# Nanobody mutations at the surface of a DUF4248 protein

The nanobody covers a largely helical surface of a DUF4248 domain-containing protein from Parabacteroides. This patch mixes aromatic and charged side chains and extends to the target's C-terminus.

Target sequence: MKIQTYSTKELAMMYFDSEPSSSTRQLKSWIERNKELKIKLIANGYSNRQRIWTPKQVELLFHYLGEP

Starting nanobody (VHH) sequence: ELQLVESGGGLVQAGGSLTVSCAASGSTDDILSMGWSRQAPGKERELVAEIRRSGRTNYADTVKGRFTISRDNAKNTLYLQMNSLKPEDTAMYYCAAKVFSPEGPDTPKYWGQGTQVTVSG

In silico complex, binder last:
């Protein structure tokens, strides 16, 4: 997977095979449950309501959860 | 805890087909991916195929076009359909799952006991 900008919906659907809203809830749950990931994402501008992920945030996500 | 149990191994002639299965039970909601690895005597275990939670698949070059991985989410069962089997496919086939970890970037891997596939020819 390329490290680039993605929407929250795009990332969630890459990880889960559920409807977009369900997939987004599942992704946010995994982020919340990994405190080290959450801390690093927040340090790089992450907010729980964001729609667009920066490449740095995507890199962190893939490092902690594996590539989708 | 996650448990993986393989079945469906056996003896088959070269050129034949076989399907192996892996039943997952326990904490299946946190599975990131499932896959098949194989180990022949005296060799290292090698990845054969992987299917991600999204349905994306990856195959070893040695099995592309001959093997198909699939998953039945309702039954929590993973399958490997093996066609055009060769003697070099003879190995113990292991089911594996990578699981979400709440700590660090570690994604713990769970393994089944294995099922033997023997291709004579």
């Amino acid at each position: 997977m390329k490290i680039q900008t993605y929407s929250t919906k795009e990332l969630a659907m890459m990880y889960f095979d559920s409807e977009p809203s369900s997939s987004t809830r599942q992704l946010k749950s995994w982020i919340e449950r990994n405190k080290e990931l959450k801390i690093k994402l927040i340090a790089n501008g992450y907010s729980n309501r964001q729609r667009i992920w920066t490449p740095k945030q995507v890199e962190l996500l893939f490092h902690y959860l594996g590539e989708p | 805890e996650l448990q993986l149990v393989e079945s469906g191994g056996g003896l088959v002639q070269a050129g034949g087909s076989l399907t192996v299965s892996c039943a997952a039970s326990g904490s299946t909601d946190d599975i990131l991916s499932m896959g098949w690895s194989r180990q022949a005597p005296g060799k290292e275990r090698e990845l054969v195929a992987e299917i991600r939670r999204s349905g994306r698949t990856n195959y070893a070059d040695t099995v592309k076009g001959r093997f198909t991985i699939s998953r039945d989410n309702a039954k929590n069962t993973l399958y490997l359909q093996m066609n055009s089997l060769k003697p070099e496919d003879t190995a113990m086939y292991y089911c594996a799952a990578k699981v979400f970890s709440p700590e660090g970037p570690d994604t713990p891997k769970y393994w089944g006991q294995g099922t033997q596939v023997t291709v004579s020819g």

Every structure and outcome here is a computational prediction, untested by experiment. Numbering is sequential along each chain rather than by an antibody scheme, and all mutations are in the binder.

Initially, the binder's CDR1 loop meets target Trp30 and Arg33, while CDR2 reaches target Met1, Met14, Phe16, Glu67 and Pro68. CDR3 lies across the helical target residues Trp30, Arg33, Asn34, His63, Tyr64 and Leu65.

## CDR1 and CDR3 around target Arg33 and Asn34

Phe100Leu underperforms the starting design in silico. The original CDR3 ring rests against target Trp30, Arg33, Asn34 and Leu65. Leucine is smaller and may cover this patch less well in the starting sequence, but the variant cannot be placed reliably on the target.

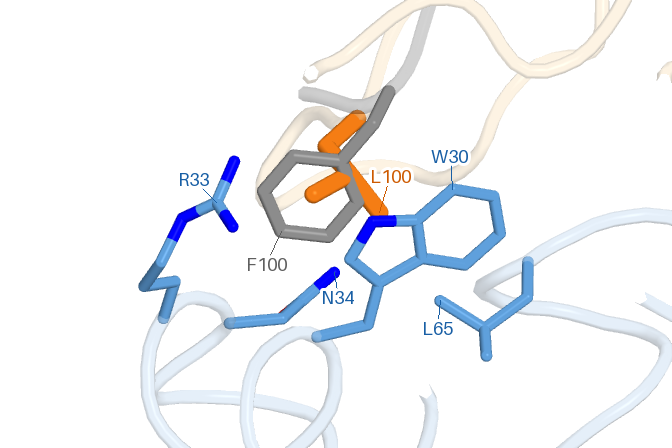
Phe100Leu, with the old side chain in gray, the new one in orange, and target Trp30, Arg33, Asn34 and Leu65 in blue. The close-ups each come from a single predicted structure, whose polar contacts are dashed; the text counts only contacts that most of the models share.

Asp30Ile, in CDR1, is predicted to be harmful. Aspartate forms a salt bridge with target Arg33, which uncharged isoleucine cannot replace. That loss is a plausible cause, although the new binding geometry is uncertain.

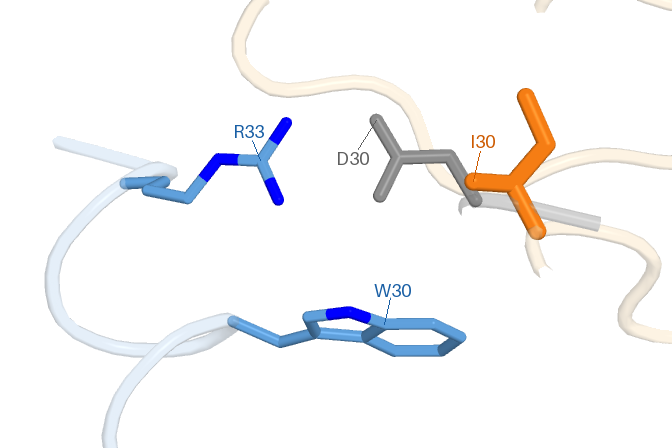
Binder Asp30Ile beside target Trp30 and Arg33.

Glu103Val outperforms the starting design in silico and becomes the running best. This CDR3 mutation trades a negative charge for a short, branched hydrophobic group. Both residues only graze target Asn34, so the contacts do not explain the gain.

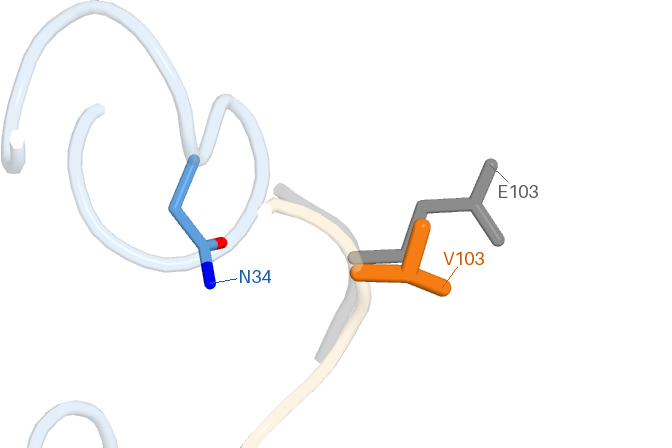
Glu103Val near target Asn34.

Together, Phe100Thr and Gly104Thr are predicted to be very harmful. The pair removes the ring lying against target Trp30 and adds bulk where the glycine backbone hydrogen-bonds to target Asn34. No dependable complex emerges, and the two effects cannot be separated.

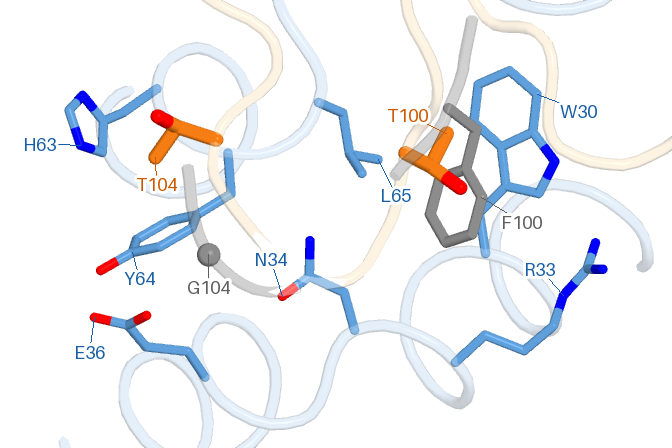
Phe100Thr and Gly104Thr among target Trp30, Arg33, Asn34 and Tyr64.

With Pro102Leu, the design falls far below the running best in silico. Proline only brushes target Arg33, Asn34 and Lys35, whereas leucine packs against Arg33, and binder Arg53 gains contact with target Trp30. These additions do not account for the decline; proline's ring may instead matter for shaping CDR3.

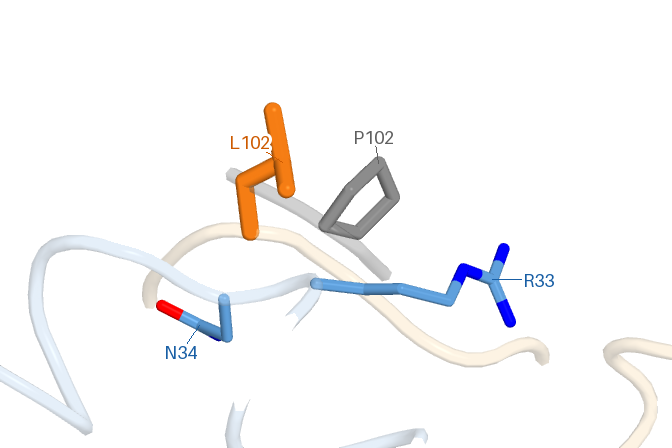
Pro102Leu beside target Arg33 and Asn34.

## The aromatic residues Phe16 and Trp30 of the target

Arg53Phe underperforms by a wide margin in silico. The CDR2 arginine lies against target Phe16. A phenyl ring could in principle pack there too, but the variant has no reliable modelled position, leaving the cause unclear.

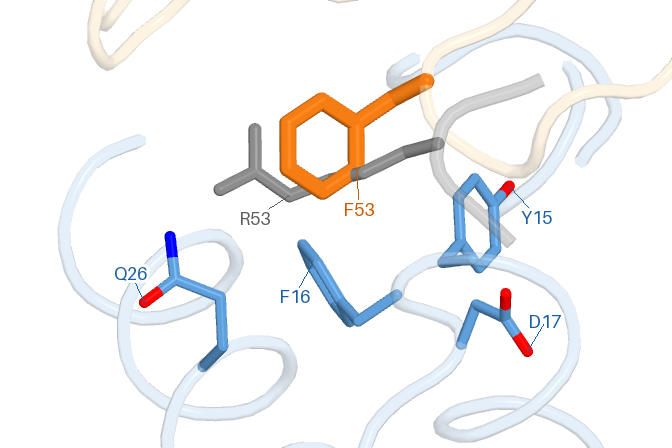
Arg53Phe with target Tyr15, Phe16, Asp17 and Gln26.

Phe100Tyr is predicted to be harmful. Tyrosine keeps the packing against target Trp30, Arg33 and Leu65 and hydrogen-bonds to the backbone of target Trp30 and Asn34, while binder Pro102 settles against target Arg33. One possibility is that burying the hydroxyl costs more than its hydrogen bonds return.

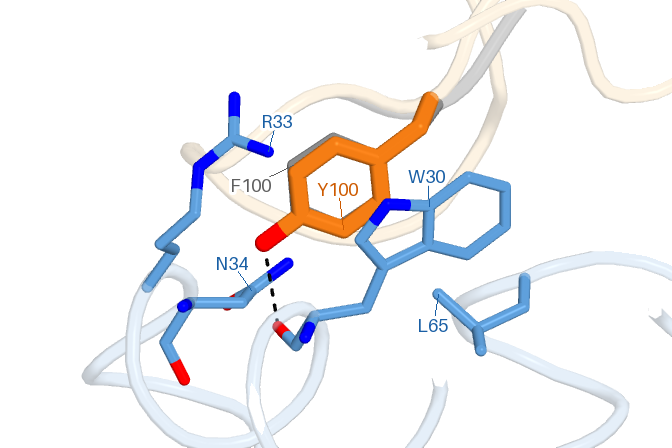
Phe100Tyr with target Trp30, Arg33, Asn34 and Leu65.

## The target helices carrying Asn34 and Tyr64

The combination of Pro102Val and Gly104Arg greatly underperforms in silico. It replaces both the rigid proline and the glycine bonded to target Asn34, and no convincing pose results. A distorted CDR3 is plausible, but this variant implicates neither mutation individually.

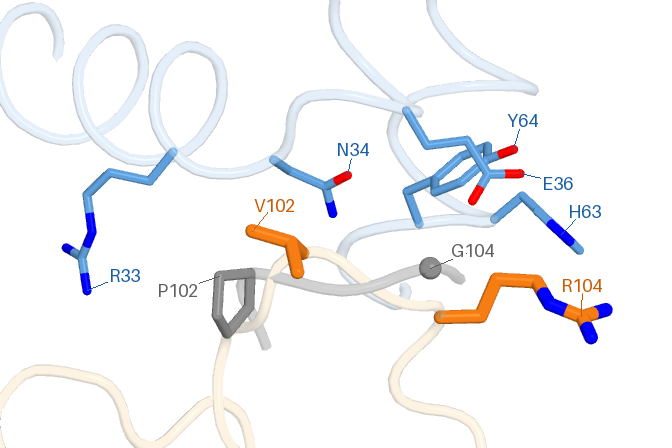
Pro102Val and Gly104Arg near target Arg33, Asn34, Glu36 and Tyr64.

Thr107Asn is predicted to be harmless but offers no clear gain, and is not retained. Threonine's packing against target Leu65 gives way to a hydrogen bond with the backbone of target Tyr64. Elsewhere, binder Asp30 bonds to target Trp30 and binder Arg53 engages target Tyr15, while binder Ser54 loses its bond to target Met14. These changes may roughly cancel.

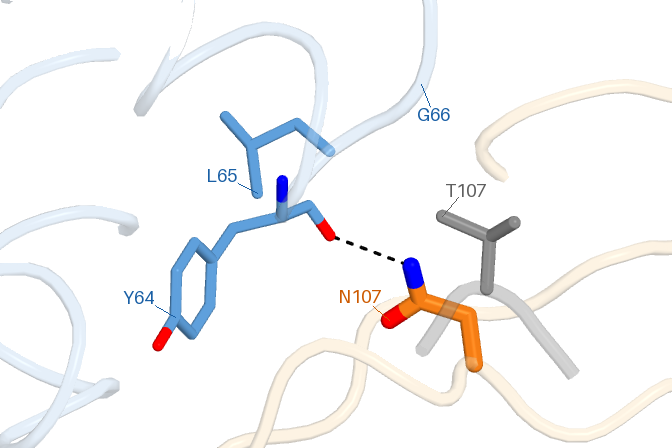
Thr107Asn beside target Tyr64, Leu65 and Gly66.

For Pro102Gln, the predicted harm is large. Proline's light contact with target Arg33, Asn34 and Lys35 is replaced by an uncertain interface. A polar replacement thus fares poorly, as hydrophobic leucine does, consistent with a need for proline's backbone restraint.

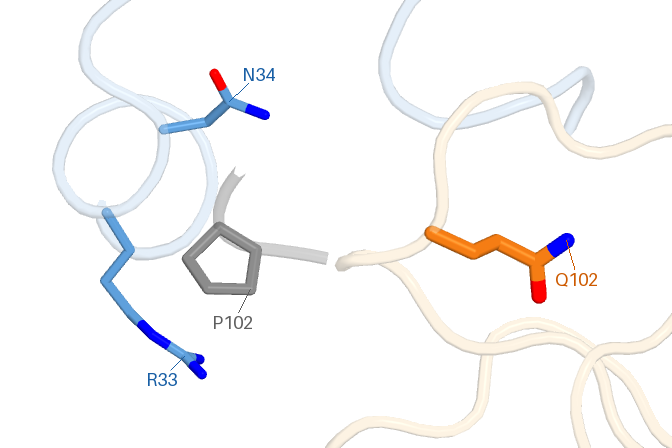
Pro102Gln laid onto the earlier design's pose, with target Arg33 and Asn34.

Pairing Asp30Tyr with Pro102Gln severely underperforms in silico. Tyrosine cannot keep the salt bridge to target Arg33, and the complex is poorly defined. Because Pro102Gln alone already causes a large decline, tyrosine's contribution is unknown.

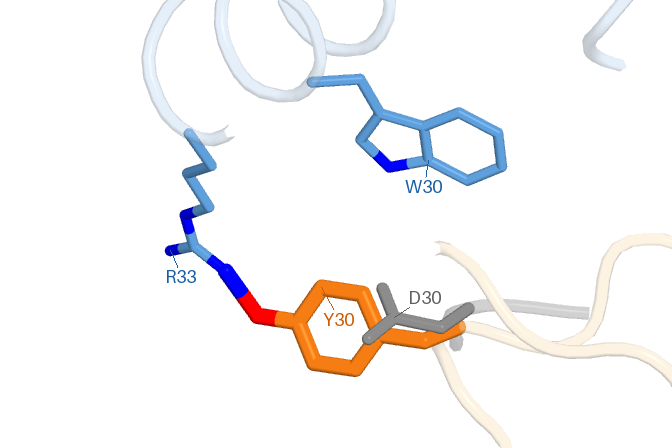
Binder Asp30Tyr with target Trp30 and Arg33.

## CDR2 near target Tyr15 and CDR3 near target Arg33

Ser54Gly is predicted to be helpful and joins Glu103Val in the running best. Serine packs against target Met14 and hydrogen-bonds to its backbone; glycine instead makes a backbone-to-backbone bond with target Tyr15. Removing the side chain may let CDR2 fit more closely against the target's main chain.

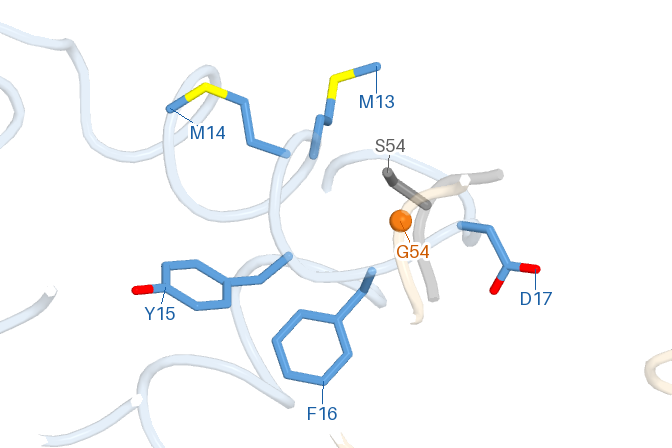
Ser54Gly with target Met14, Tyr15 and Phe16.

On this background, Pro102Leu heavily underperforms in silico. Leucine again turns a glancing contact with target Arg33 into packing, which apparently cannot compensate for losing the proline.

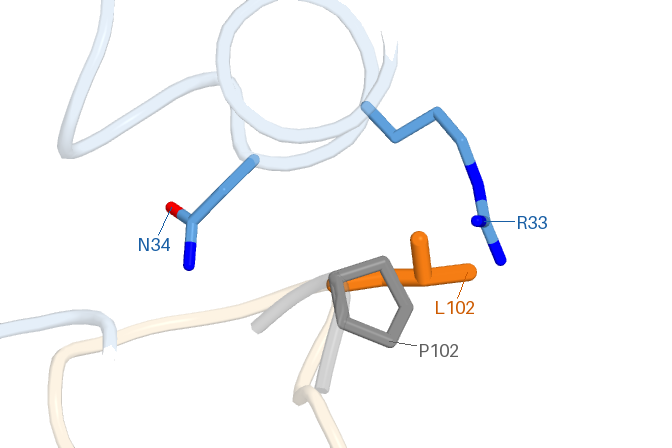
Pro102Leu next to target Arg33 and Asn34.

## The target's chain ends and the CDR3 face

Arg56Phe with Gly104Met is predicted to be very harmful. In the running best, binder Arg56 touches target Met1 and hydrogen-bonds to the backbone of target Pro68, while binder Gly104 bonds to target Asn34. Phenylalanine lacks arginine's donors and methionine adds bulk, but no trustworthy pose emerges and either could be responsible.

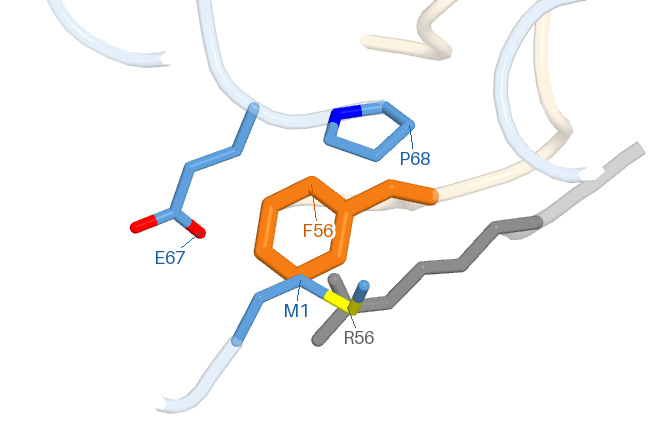
Arg56Phe with target Met1, Glu67 and Pro68.

Phe100Leu, now alongside Gly54 and Val103, performs on a par with the running best in silico and is not kept. Leucine retains target Trp30 and Arg33 but gives up Asn34 and Leu65, and binder Arg56 leaves target Met1. Meanwhile, the backbones of binder Asp29 and Pro102 bond to target Trp30 and Lys35, respectively, and binder Arg53 packs against Trp30. These gains may explain why a previously harmful mutation is tolerated here.

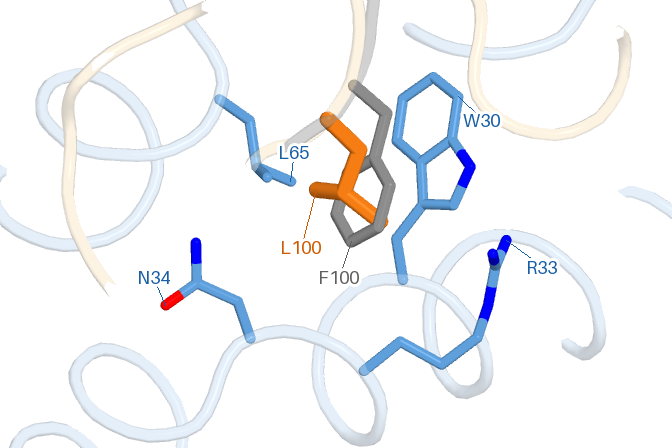
Phe100Leu among target Trp30, Arg33, Asn34 and Leu65.

Gly104Leu underperforms sharply in silico. Glycine bonds to target Asn34 through its backbone, and the leucine variant cannot be positioned with confidence. This single mutation suggests that the site lacks room for bulk or needs glycine's backbone freedom.

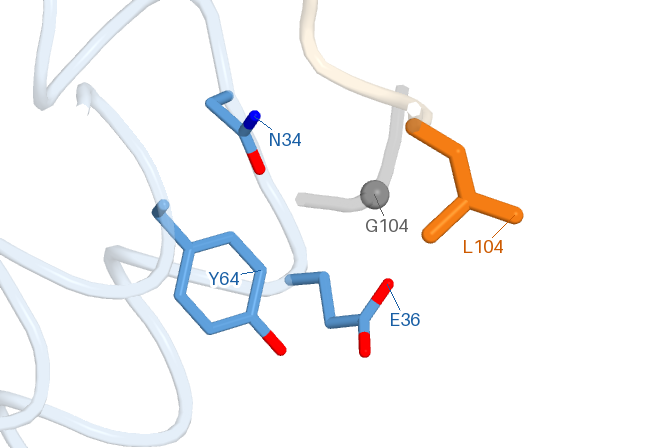
Gly104Leu laid onto the earlier design's pose, with target Asn34, Glu36 and Tyr64.

Combined, Phe100Leu and Thr107Asn outperform the running best in silico, and both are carried forward. Leucine keeps only target Trp30 from the ring's former partners, and asparagine exchanges packing against target Leu65 for a bond to the Tyr64 backbone. The shifts at binder Asp29, Arg53, Arg56 and Pro102 recur. Since Phe100Leu alone is neutral on this background, Asn107 appears to help in its company, despite being neutral in an earlier design.

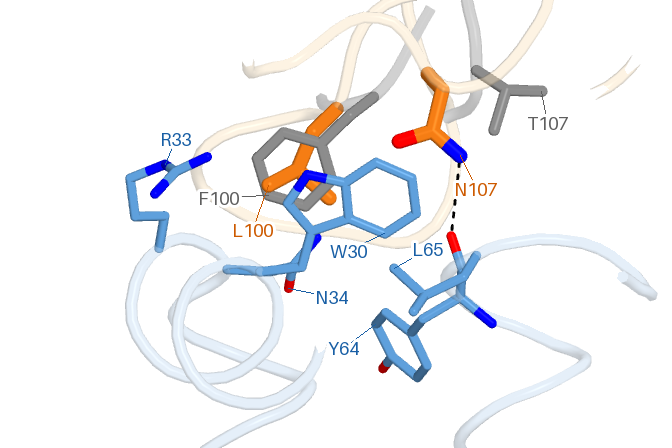
Phe100Leu and Thr107Asn with target Trp30, Arg33, Tyr64 and Leu65.

## CDR2 against target Tyr15 and Phe16

Gly54Phe is predicted to be highly harmful. Glycine's backbone bonds to that of target Tyr15, whereas the variant has no well-defined pose. Glycine outperforms both serine and phenylalanine here, suggesting that a side chain obstructs close approach.

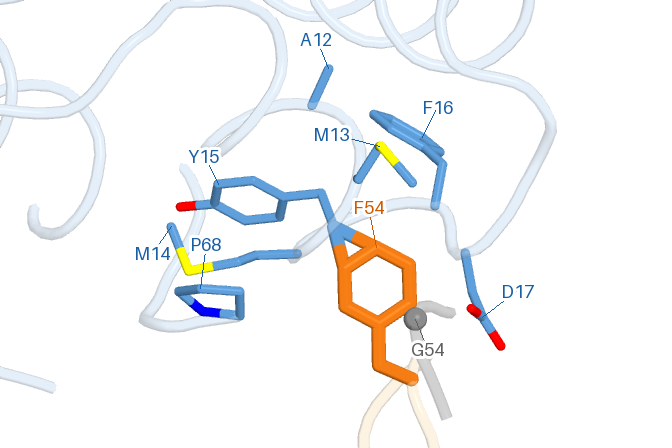
Gly54Phe among target Met14, Tyr15, Phe16 and Pro68.

Arg53Leu plus Pro102Thr greatly underperforms in silico. Leucine preserves packing against target Phe16 and Trp30, and threonine preserves the backbone bond to target Lys35. However, binder Asp29 loses its bond to target Trp30, and binder Val103 stops packing against target Glu36. The decline matches other proline replacements, although Arg53Leu may contribute.

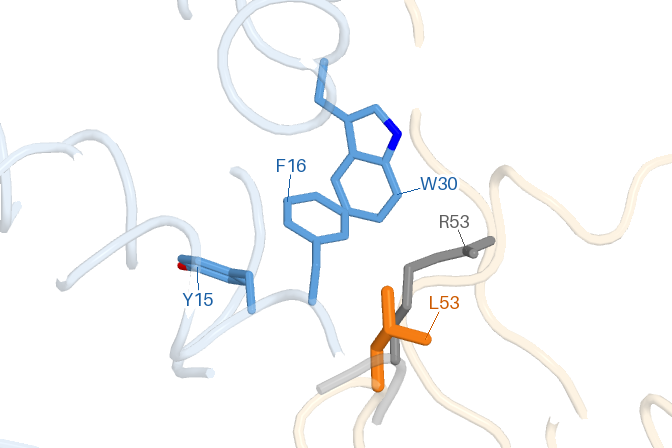
Arg53Leu with target Tyr15, Phe16 and Trp30.

## The whole interface

The best design carries Ser54Gly, Phe100Leu, Glu103Val and Thr107Asn. It far outperforms the starting design in silico, and its interface is predicted with confidence.

Final sequence: ELQLVESGGGLVQAGGSLTVSCAASGSTDDILSMGWSRQAPGKERELVAEIRRGGRTNYADTVKGRFTISRDNAKNTLYLQMNSLKPEDTAMYYCAAKVLSPVGPDNPKYWGQGTQVTVSG

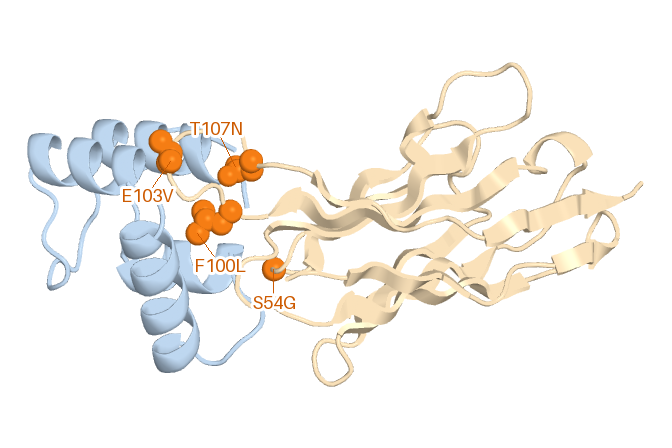
The final complex, with the target in pale blue, the binder in pale orange and side chains that differ from the start as orange spheres.

The predictions favor a binder that surrounds target Trp30 and hydrogen-bonds to the target's exposed backbone. Binder Leu32, Arg53 and Leu100 pack against the tryptophan, the Asp29 backbone bonds to it, and acidic Asp30 pairs with nearby target Arg33. Position 100 appears to suit a nonpolar side chain, with leucine's value depending on the surrounding sequence.

In CDR2, the models favor glycine at 54 against target Tyr15, with Arg52 and Arg56 supplying positive charge and hydrogen bonds at target Glu67 and Pro68. In CDR3, the backbone from Ser101 to Gly104 bonds to target Asn34, Lys35 and Glu36, an arrangement that seems to depend on Pro102 and Gly104. Nonpolar Val103 rests against target Glu36 and Pro105 against target His63 and Tyr64, while the Asn107 amide reaches the Tyr64 backbone.

The predictions disfavor replacing binder Pro102, adding bulk at 54 or 104, exchanging Asp30 for a hydrophobic residue, and placing phenylalanine at 53 or tyrosine at 100. On this surface, they appear to reward loops that fit closely more than side chains that merely add contacts.